# Shaping a nanobody against a bacterial SCP2 domain

The target was an SCP2 domain-containing protein from Bacillota, and the sequence used may represent one domain of a larger protein.

Target sequence: MAYSERTQAFVNLYAGIGVLEKYLEIDESARELAKQHNVAIRFLVKDGPDGVVDIKDGACKVYPYDEESKANIVLYFDSCKKFNRLVAGEDVMPIPLKGLFKVLKLMAKPDQWFNVLTGNMADLMRKTEFADEAEKKLSVTLAFYAMTLGAVALGNVDPIAQHAMRATVDGEVALGIRDVAYSTILKSGGKDGKFTAILAKSEKPRAIMEFADIDTAGGVINGTLDAMTAVSTGRLETKGHMLMLDNFNKLAAILPKYLS

The binder was a nanobody (VHH) of 122 residues, with the usual three recognition loops, CDR1, CDR2 and CDR3.

Starting sequence: QVQLQESGGGLVQAGDSLRLSCTTSGSISGLLSTGWFRQAPGEEREFGASIDVLGDLDYADSVKGRFTISRDNAKNTVYLQMNSLKAEDTAVYYCAAGFLRLEDGGDPEIYWGQGTQVTVSS

Here is the predicted structure of the unmutated complex.
Amino acid sequence: MAYSERTQAFVNLYAGIGVLEKYLEIDESARELAKQHNVAIRFLVKDGPDGVVDIKDGACKVYPYDEESKANIVLYFDSCKKFNRLVAGEDVMPIPLKGLFKVLKLMAKPDQWFNVLTGNMADLMRKTEFADEAEKKLSVTLAFYAMTLGAVALGNVDPIAQHAMRATVDGEVALGIRDVAYSTILKSGGKDGKFTAILAKSEKPRAIMEFADIDTAGGVINGTLDAMTAVSTGRLETKGHMLMLDNFNKLAAILPKYLS
Amino acid sequence: QVQLQESGGGLVQAGDSLRLSCTTSGSISGLLSTGWFRQAPGEEREFGASIDVLGDLDYADSVKGRFTISRDNAKNTVYLQMNSLKAEDTAVYYCAAGFLRLEDGGDPEIYWGQGTQVTVSS
Repeated sequence: MAYSERTQAFVNLYAGIGVLEKYLEIDESARELAKQHNVAIRFLVKDGPDGVVDIKDGACKVYPYDEESKANIVLYFDSCKKFNRLVAGEDVMPIPLKGLFKVLKLMAKPDQWFNVLTGNMADLMRKTEFADEAEKKLSVTLAFYAMTLGAVALGNVDPIAQHAMRATVDGEVALGIRDVAYSTILKSGGKDGKFTAILAKSEKPRAIMEFADIDTAGGVINGTLDAMTAVSTGRLETKGHMLMLDNFNKLAAILPKYLS
Repeated sequence: QVQLQESGGGLVQAGDSLRLSCTTSGSISGLLSTGWFRQAPGEEREFGASIDVLGDLDYADSVKGRFTISRDNAKNTVYLQMNSLKAEDTAVYYCAAGFLRLEDGGDPEIYWGQGTQVTVSS
């Protein structure tokens, strides 16, 4: 399966940046930093995603742009590759179609507000060693939510993943780290449908995948613990509609090349 | 070649009004935004106000409600109307204009004026 810059761009926006929603919910210092400015940033990527990162009163939401959306910064990228290079930390200058001077104030230098906020999150998610159990719990919890968001982004845009999506029945797949974090992947709209990420516990799951603890979740997500071993030893509970679980597993097999 | 000329600075008393002008000369093709920054002695340059090509306005919290930015496209001039001036508004005020030009590979360029002094005595 060939790597796709377009698929990467959707995953980067809706999962890589999109996990800010949970980071600000969970981490008080991140939330207090985010409260310093309200901003709605439209990332307009040619032949790629067109979405808004909306930070208001210490909360973040990331959603597709529509004509009713408001953005006080518009960043244009003439390719998915250019956007992906920026997210990877390369020195890439987007085209600020709107809000140039806000960009200069908030986003142009590494020590400015937006880059500190997103950089702190990125550093935390890249860690392989932790200062304490609280830091590990936060890092793995964010990786879990990024996996949920990434699976949805992948399933909606990658041609092979879309084929699997059409085979999946409508309903909710519940994902979890027991007593720590819960998310939902909703499939709706039948064969013409789409996946939606809900970063909350499913109310009517048709299938369930639940990690027993943080160590199991971290190991499976980062690839140091085999998922089938986790299932066979009871560390990863799977139950419910097996075709839905199988289709999620197909997404999860592709996803690491886009979330690393 | 783009050049920015500020004018209208000076010495005023607290509570007075002052109007700054920034005229852009040279090729204005690709102009995205024009704005005002200010710098007090020993401090970093601080955003004041801006107007973009679509007419959207932005203000720093410290000047919102007291300063008004406007534009005269026929004269390629942007104005900053400063009302209810305070001693804290004393600074060198710089005009800045951001451009996007196709011949430059699409990377934005920012031009700065030389600055105009505003002094507010109490």

The site ran from target V92 to L104. It comprised a loop (V92, M93, P94), a short strand (I95, P96, L97, K98), a connecting G99 and a helical stretch (L100, F101, K102, V103, L104). Numbering is sequential along each chain and follows no antibody scheme.

All structures and outcomes were computed rather than measured, with each effect on binding estimated from a model of the complex. Each round introduced one or more mutations into the template, meaning the best design so far. The first template was the starting nanobody, which could not be placed on the target with confidence.

## Round 1: D to K at position 52

Changing D to K at position 52, in CDR2, was predicted to be deleterious. The mutation replaced a short acidic side chain with a long basic one. Neither version had a reliable binding geometry, so no contact could account for the result, and the starting design remained the template.

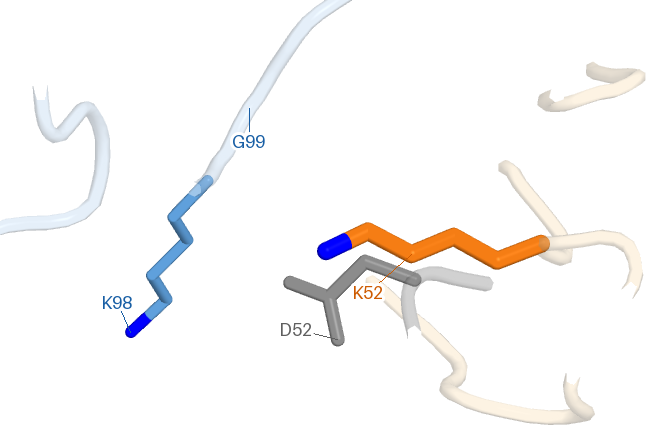
D to K at binder position 52, with the old side chain in gray, the new one in orange, and target K98 and G99 in blue. These views use one predicted model apiece and draw its polar contacts as dashes; the description keeps to bonds found in a majority of the models.

## Round 2: D to I at position 52

The design with D to I at position 52 ranked worse than the template. Here the charge gave way to a branched hydrocarbon, but the placement of the nanobody stayed uncertain and offered no structural explanation. Aspartate was retained.

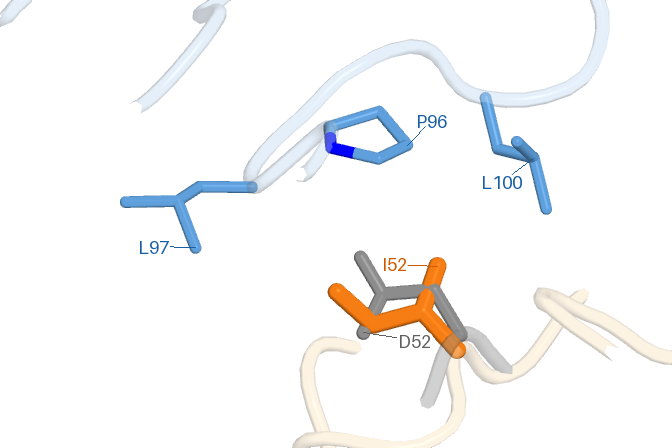
D to I at binder position 52, with the old binder laid onto the new pose and target P96, L97 and L100 shown.

## Round 3: P to I at position 108

With P to I at position 108, in CDR3, the nanobody was predicted to bind far better. A well-defined complex emerged, in which binder I108 lay against target M93 and P96.

Isoleucine offers a branched nonpolar surface suited to a methionine side chain and a proline ring. Removing proline also frees the backbone and restores its amide hydrogen, so the gain may have reflected a change in loop shape as well as direct packing. This design became the template.

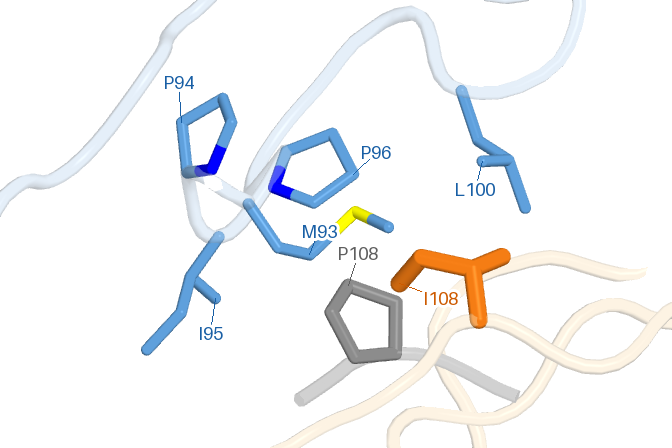
P to I at binder position 108, shown with target M93, P94, I95, P96 and L100.

## Round 4: L to F at position 100

The mutation of L to F at position 100 of the binder, in CDR3, came out ahead in the prediction. The leucine had rested on target I95, whereas the phenylalanine reached both I95 and M93. Binder I108 also gained a contact with the target's own L100.

The broader aromatic ring probably covered this nonpolar stretch more fully than leucine could. The mutation was carried forward.

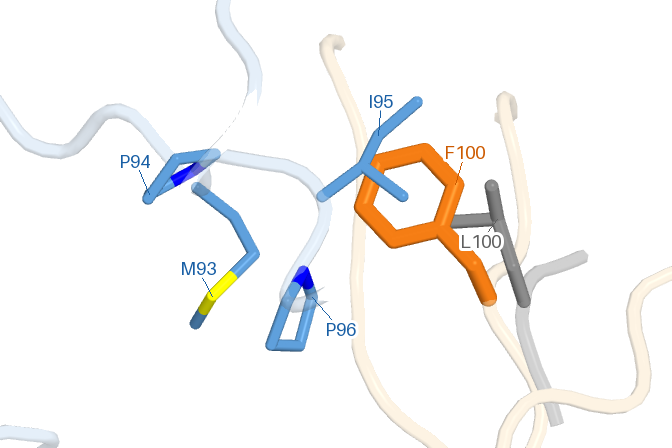
L to F at binder position 100, beside target M93, P94, I95 and P96.

## Round 5: S to E at position 33

Changing S to E at position 33, in CDR1, was predicted to be roughly neutral. The serine had sat against target L100 and F101. Glutamate preserved that packing and added hydrogen bonds to the backbone of the same residues.

A carboxylate is a natural partner for the amide groups exposed near the start of a helix. It must shed water to reach them, however, and that cost may have offset the new bonds. The template was left unchanged.

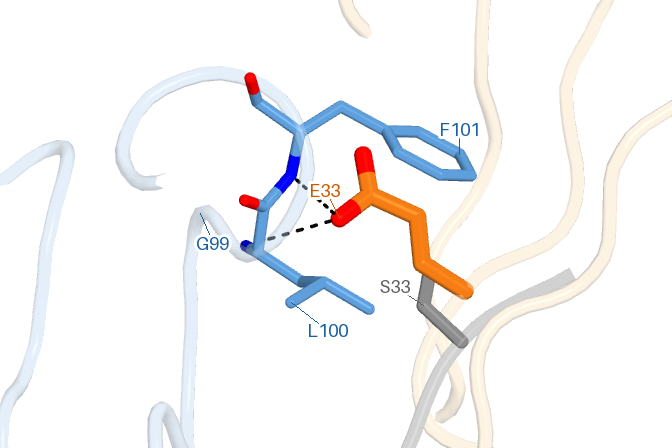
S to E at binder position 33, with target G99, L100 and F101.

## Round 6: L to T at position 57

The variant carrying L to T at position 57, in CDR2, ranked about level with the template. Neither leucine nor the smaller, more polar threonine made a persistent contact with the target, which was consistent with a side chain outside the interface. The mutation was not kept.

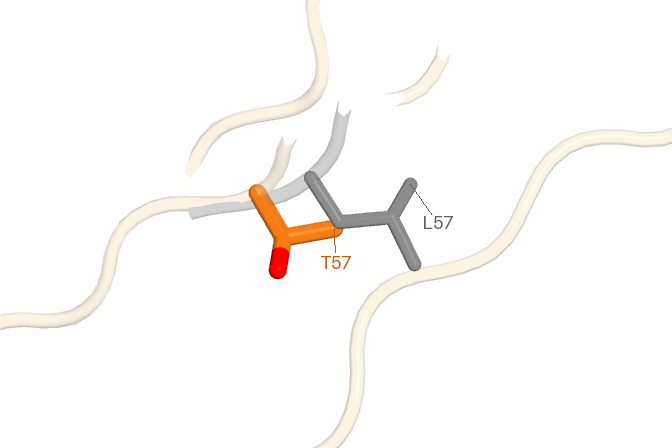
L to T at binder position 57, with no target residue close enough to be drawn.

## Round 7: V to F at position 53

After the mutation of V to F at position 53, in CDR2, the nanobody was predicted to bind about as well as before. Valine had made no lasting contact, while the longer phenylalanine extended to target L97.

The pairing of nonpolar groups was chemically reasonable, yet an added contact did not by itself amount to a better design. The template kept its valine.

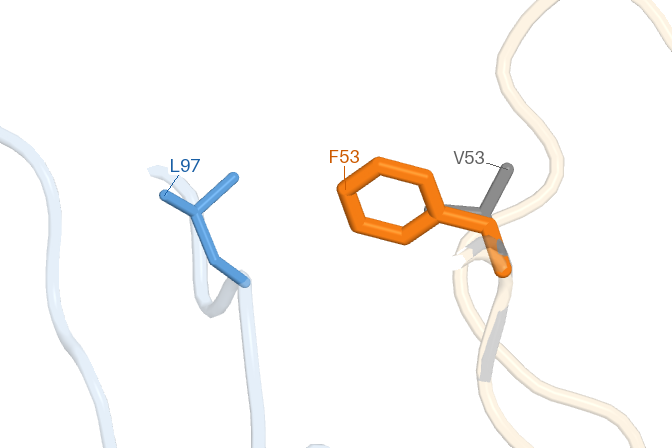
V to F at binder position 53, shown with target L97.

## Round 8: L to Q at position 32

The design with L to Q at position 32, in CDR1, came out behind in the prediction. Leucine had nestled against target P96 and L100, and glutamine held neither contact. Binder S33 also lost its packing against target F101, although binder F100 picked up target P96.

Glutamine is not far from leucine in size, but its polar amide was probably a poor match for this hydrocarbon surface. Leucine stayed in the template.

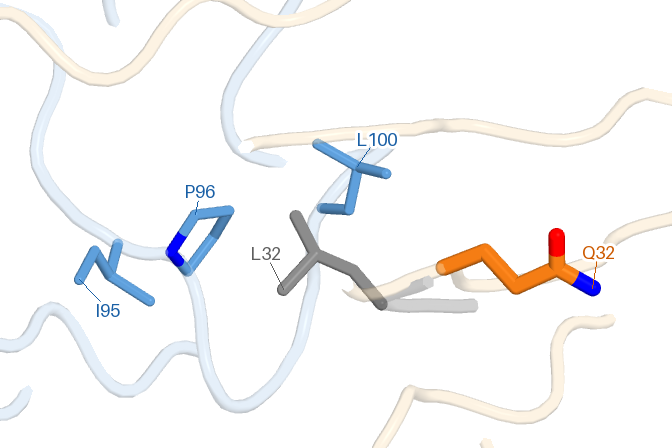
L to Q at binder position 32, with target I95, P96 and L100.

## Round 9: L to F at position 32

Changing L to F at position 32 was predicted to be strongly deleterious. Where leucine had engaged target P96 and L100, the phenylalanine variant no longer had a dependable placement on the target.

The ring may have been too large or too rigid for the space. Together with the glutamine result, this suggested that the position depended on shape as well as nonpolar character. The mutation was discarded.

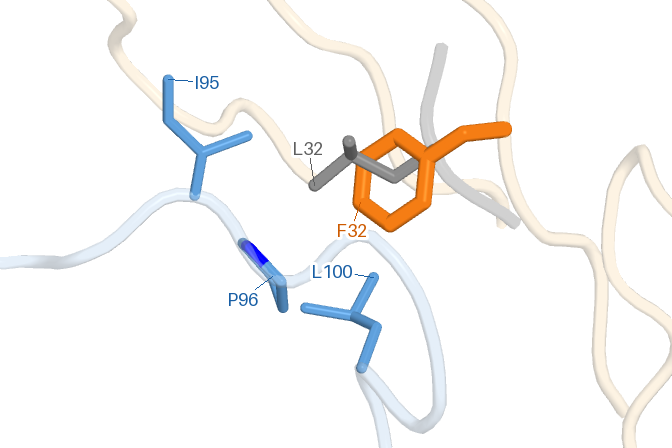
L to F at binder position 32, with target I95, P96 and L100.

## Round 10: S to E at position 33, V to F at position 53 and L to Q at position 54

Combining S to E at position 33, V to F at position 53 and L to Q at position 54 gave a design that ranked better than the template. In CDR1, E33 kept the serine's packing against target L100 and F101 and hydrogen-bonded to their backbone. In CDR2, F53 reached target L97, which valine had not. Position 54, also in CDR2, had no stable target contact before or after.

The first two mutations had each been about neutral alone, and the third was never tried separately. Small contributions may have added up, or glutamine may have suited an exposed loop position, but no single mutation could be credited. All three entered the template.

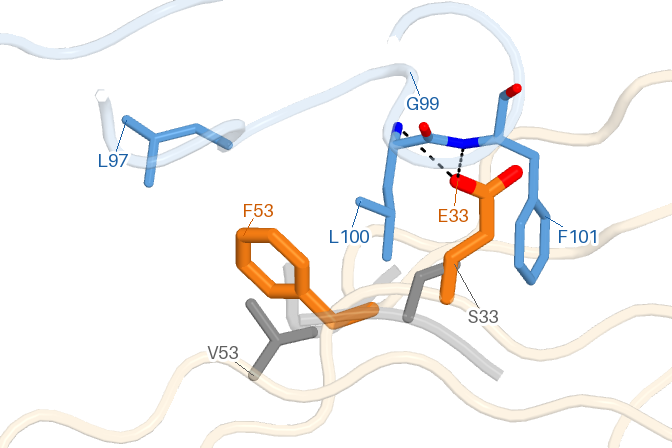
S to E at binder position 33 and V to F at position 53, with target L97, G99, L100 and F101.

## Round 11: D to T at position 58

The mutation of D to T at position 58, in CDR2, came out about even in the prediction. Aspartate had formed a salt bridge with target K102, whereas threonine only grazed that lysine.

Ion pairs at a protein surface often contribute little, because water solvates the separated charges well. That may explain why this one could be lost at no evident cost. The template retained D58.

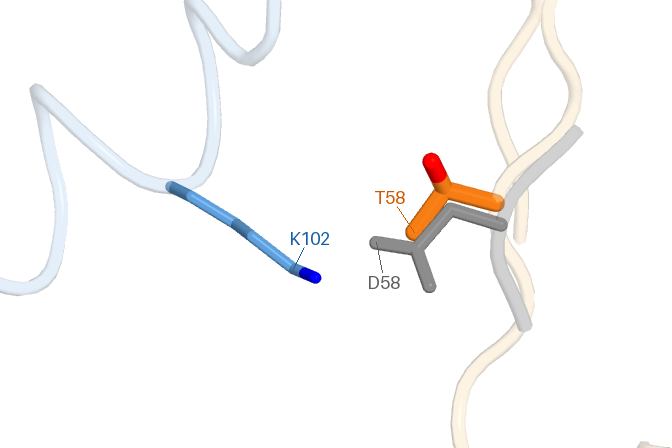
D to T at binder position 58, beside target K102.

## Round 12: T to G at position 34, D to P at position 52 and A to Y at position 96

With T to G at position 34, D to P at position 52 and A to Y at position 96, one in each CDR, the nanobody was predicted to bind far worse. The faint contacts of binder T34 with target F101 and of binder D52 with target K98 disappeared. Tyrosine at position 96 lay against target F101, as alanine had.

Elsewhere, binder L32 lost target L100, and binder E33 lost its packing and its backbone hydrogen bond with target F101. CDR3 gained contacts: F100 met target M93, G105 formed a main-chain hydrogen bond with that methionine, and I110 met target L100.

The bulky tyrosine may have displaced target F101 from CDR1, but glycine and proline could equally have disturbed the binder's backbone. The causes could not be separated, and none of the mutations was kept.

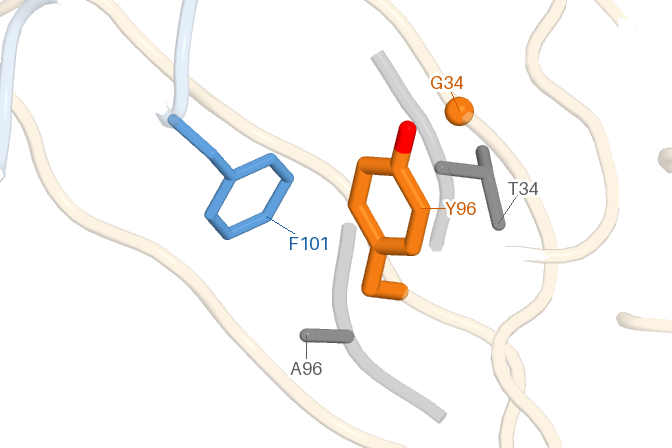
A to Y at binder position 96 and T to G at position 34, with target F101.

## Round 13: T to P at position 34

The single mutation of T to P at position 34, in CDR1, ranked far worse. Threonine's light touch on target F101 vanished, and the neighboring binder E33 exchanged its hydrogen bond to the F101 backbone for bonding and packing with target G99. Binder D52 gained packing against target K98, while binder D56 lost it.

So large a penalty at so marginal a contact pointed to a structural role. Proline restricts the backbone and lacks an amide hydrogen, and it may have pulled E33 out of register. The template was unchanged.

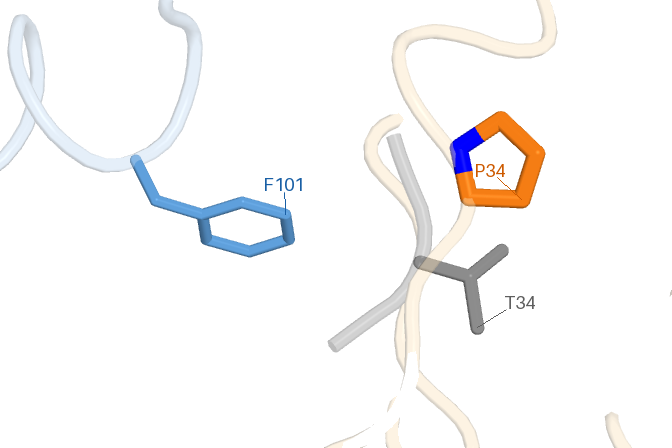
T to P at binder position 34, shown with target F101.

## Round 14: L to V at position 32, F to L at position 53 and A to V at position 96

The combination of L to V at position 32, F to L at position 53 and A to V at position 96 came out far behind in the prediction. In CDR1, V32 merely brushed target P96 and no longer reached target L100. In CDR2, L53 lost the contact with target L97. In CDR3, V96 still met target F101.

All three side chains remained nonpolar, so fit was the likely difficulty. Two had become shorter and one bulkier, although their shares of the penalty were unknown. The set was rejected.

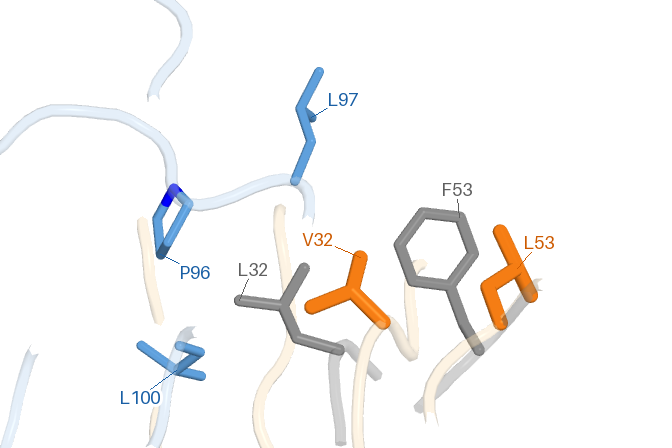
L to V at binder position 32 and F to L at position 53, with target P96, L97 and L100.

## Round 15: I to V at position 110

Changing I to V at position 110, in CDR3, was predicted to be beneficial. Isoleucine had pressed against target L104, while valine only skimmed L104 and F101. Meanwhile binder F100 gained contacts with target M93, P94 and P96.

Trimming one carbon may have let CDR3 settle so that its aromatic ring lay more fully along the target, trading a local contact for broader packing elsewhere. The variant became the template.

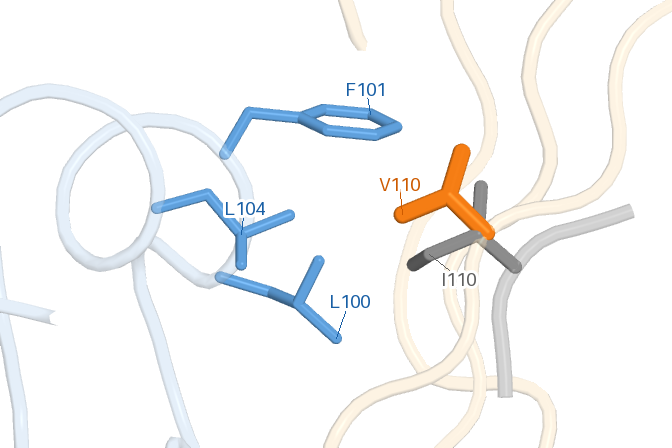
I to V at binder position 110, with target L100, F101 and L104.

## Round 16: F to L at position 100

With F to L at position 100, which restored the original CDR3 residue, the nanobody was predicted to bind worse. Phenylalanine had spanned target M93, P94, I95 and P96, but leucine held only I95. The main-chain hydrogen bond between binder G105 and target M93 was also lost, as was the contact of binder I108 with target L104.

This agreed with round 4 and suggested that the ring helped to seat the surrounding loop. Phenylalanine was retained.

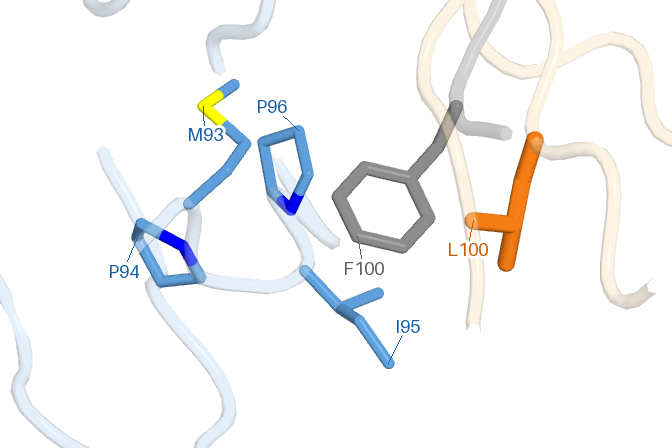
F to L at binder position 100, beside target M93, P94, I95 and P96.

## Round 17: G to F at position 98

The design with G to F at position 98, in CDR3, ranked far worse than the template. Glycine had lain just within reach of target L100 and F101, and with phenylalanine the complex could no longer be modelled with confidence.

There may have been no room for a ring, or the loop may have needed a backbone conformation that favors glycine. The mutation was not adopted.

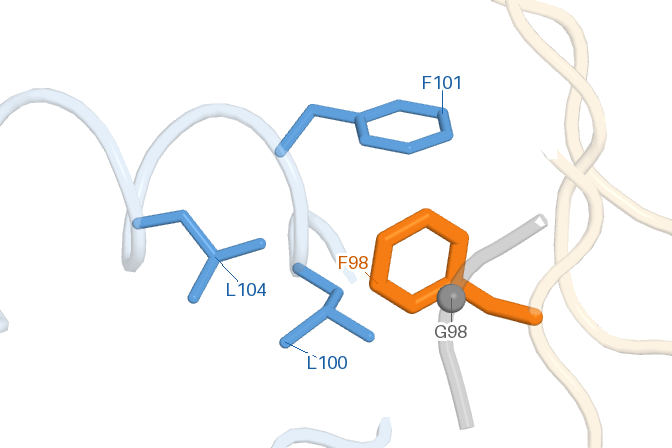
G to F at binder position 98, with target L100, F101 and L104.

## The final design

The best design overall was the template from round 15, which ranked far better than the start and had a confidently predicted interface. It carried S to E at position 33, V to F at position 53, L to Q at position 54, L to F at position 100, P to I at position 108 and I to V at position 110.

Final sequence: QVQLQESGGGLVQAGDSLRLSCTTSGSISGLLETGWFRQAPGEEREFGASIDFQGDLDYADSVKGRFTISRDNAKNTVYLQMNSLKAEDTAVYYCAAGFFRLEDGGDIEVYWGQGTQVTVSS

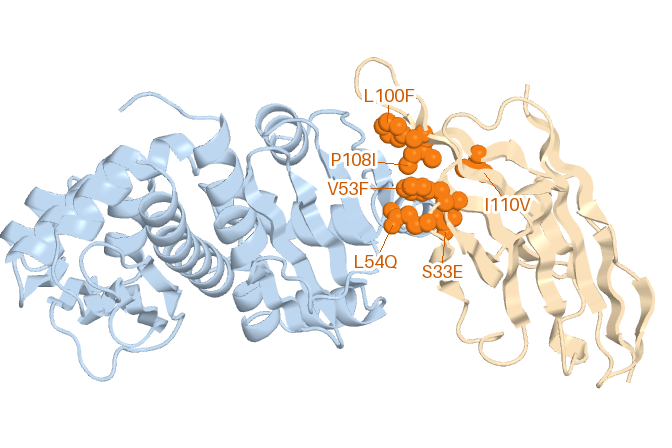
The whole final complex, with the target in pale blue, the binder in pale orange, and the side chains that differ from the start as orange spheres.

## What this target wants from a binder

The predictions favored closely fitted nonpolar side chains over target M93 to P96 and the adjoining helix. Three binder positions stood out: an aromatic ring at 100, isoleucine at 108 and leucine at 32. Valine was preferred to isoleucine at binder position 110, and the backbone of binder G105 hydrogen-bonded to that of target M93.

Target F101 was surrounded by binder E33, F37, S50 and A96, with E33 also bonding to the helix backbone. Glutamate at 33 and phenylalanine at 53, the latter facing target L97, were favored only as a set with glutamine at 54. Binder D56 and D58 paired with target K98 and K102 respectively, although the second salt bridge appeared dispensable and the first was never probed by mutating D56.

The predictions disfavored a polar or aromatic replacement for binder L32, proline at 34 and a large ring in place of G98. Lysine and isoleucine at 52 ranked worse in the starting design, and larger residues at 96 appeared only in combinations that ranked far worse. Overall, the models rewarded nonpolar side chains of suitable size and shape more consistently than they rewarded extra bulk or extra contacts.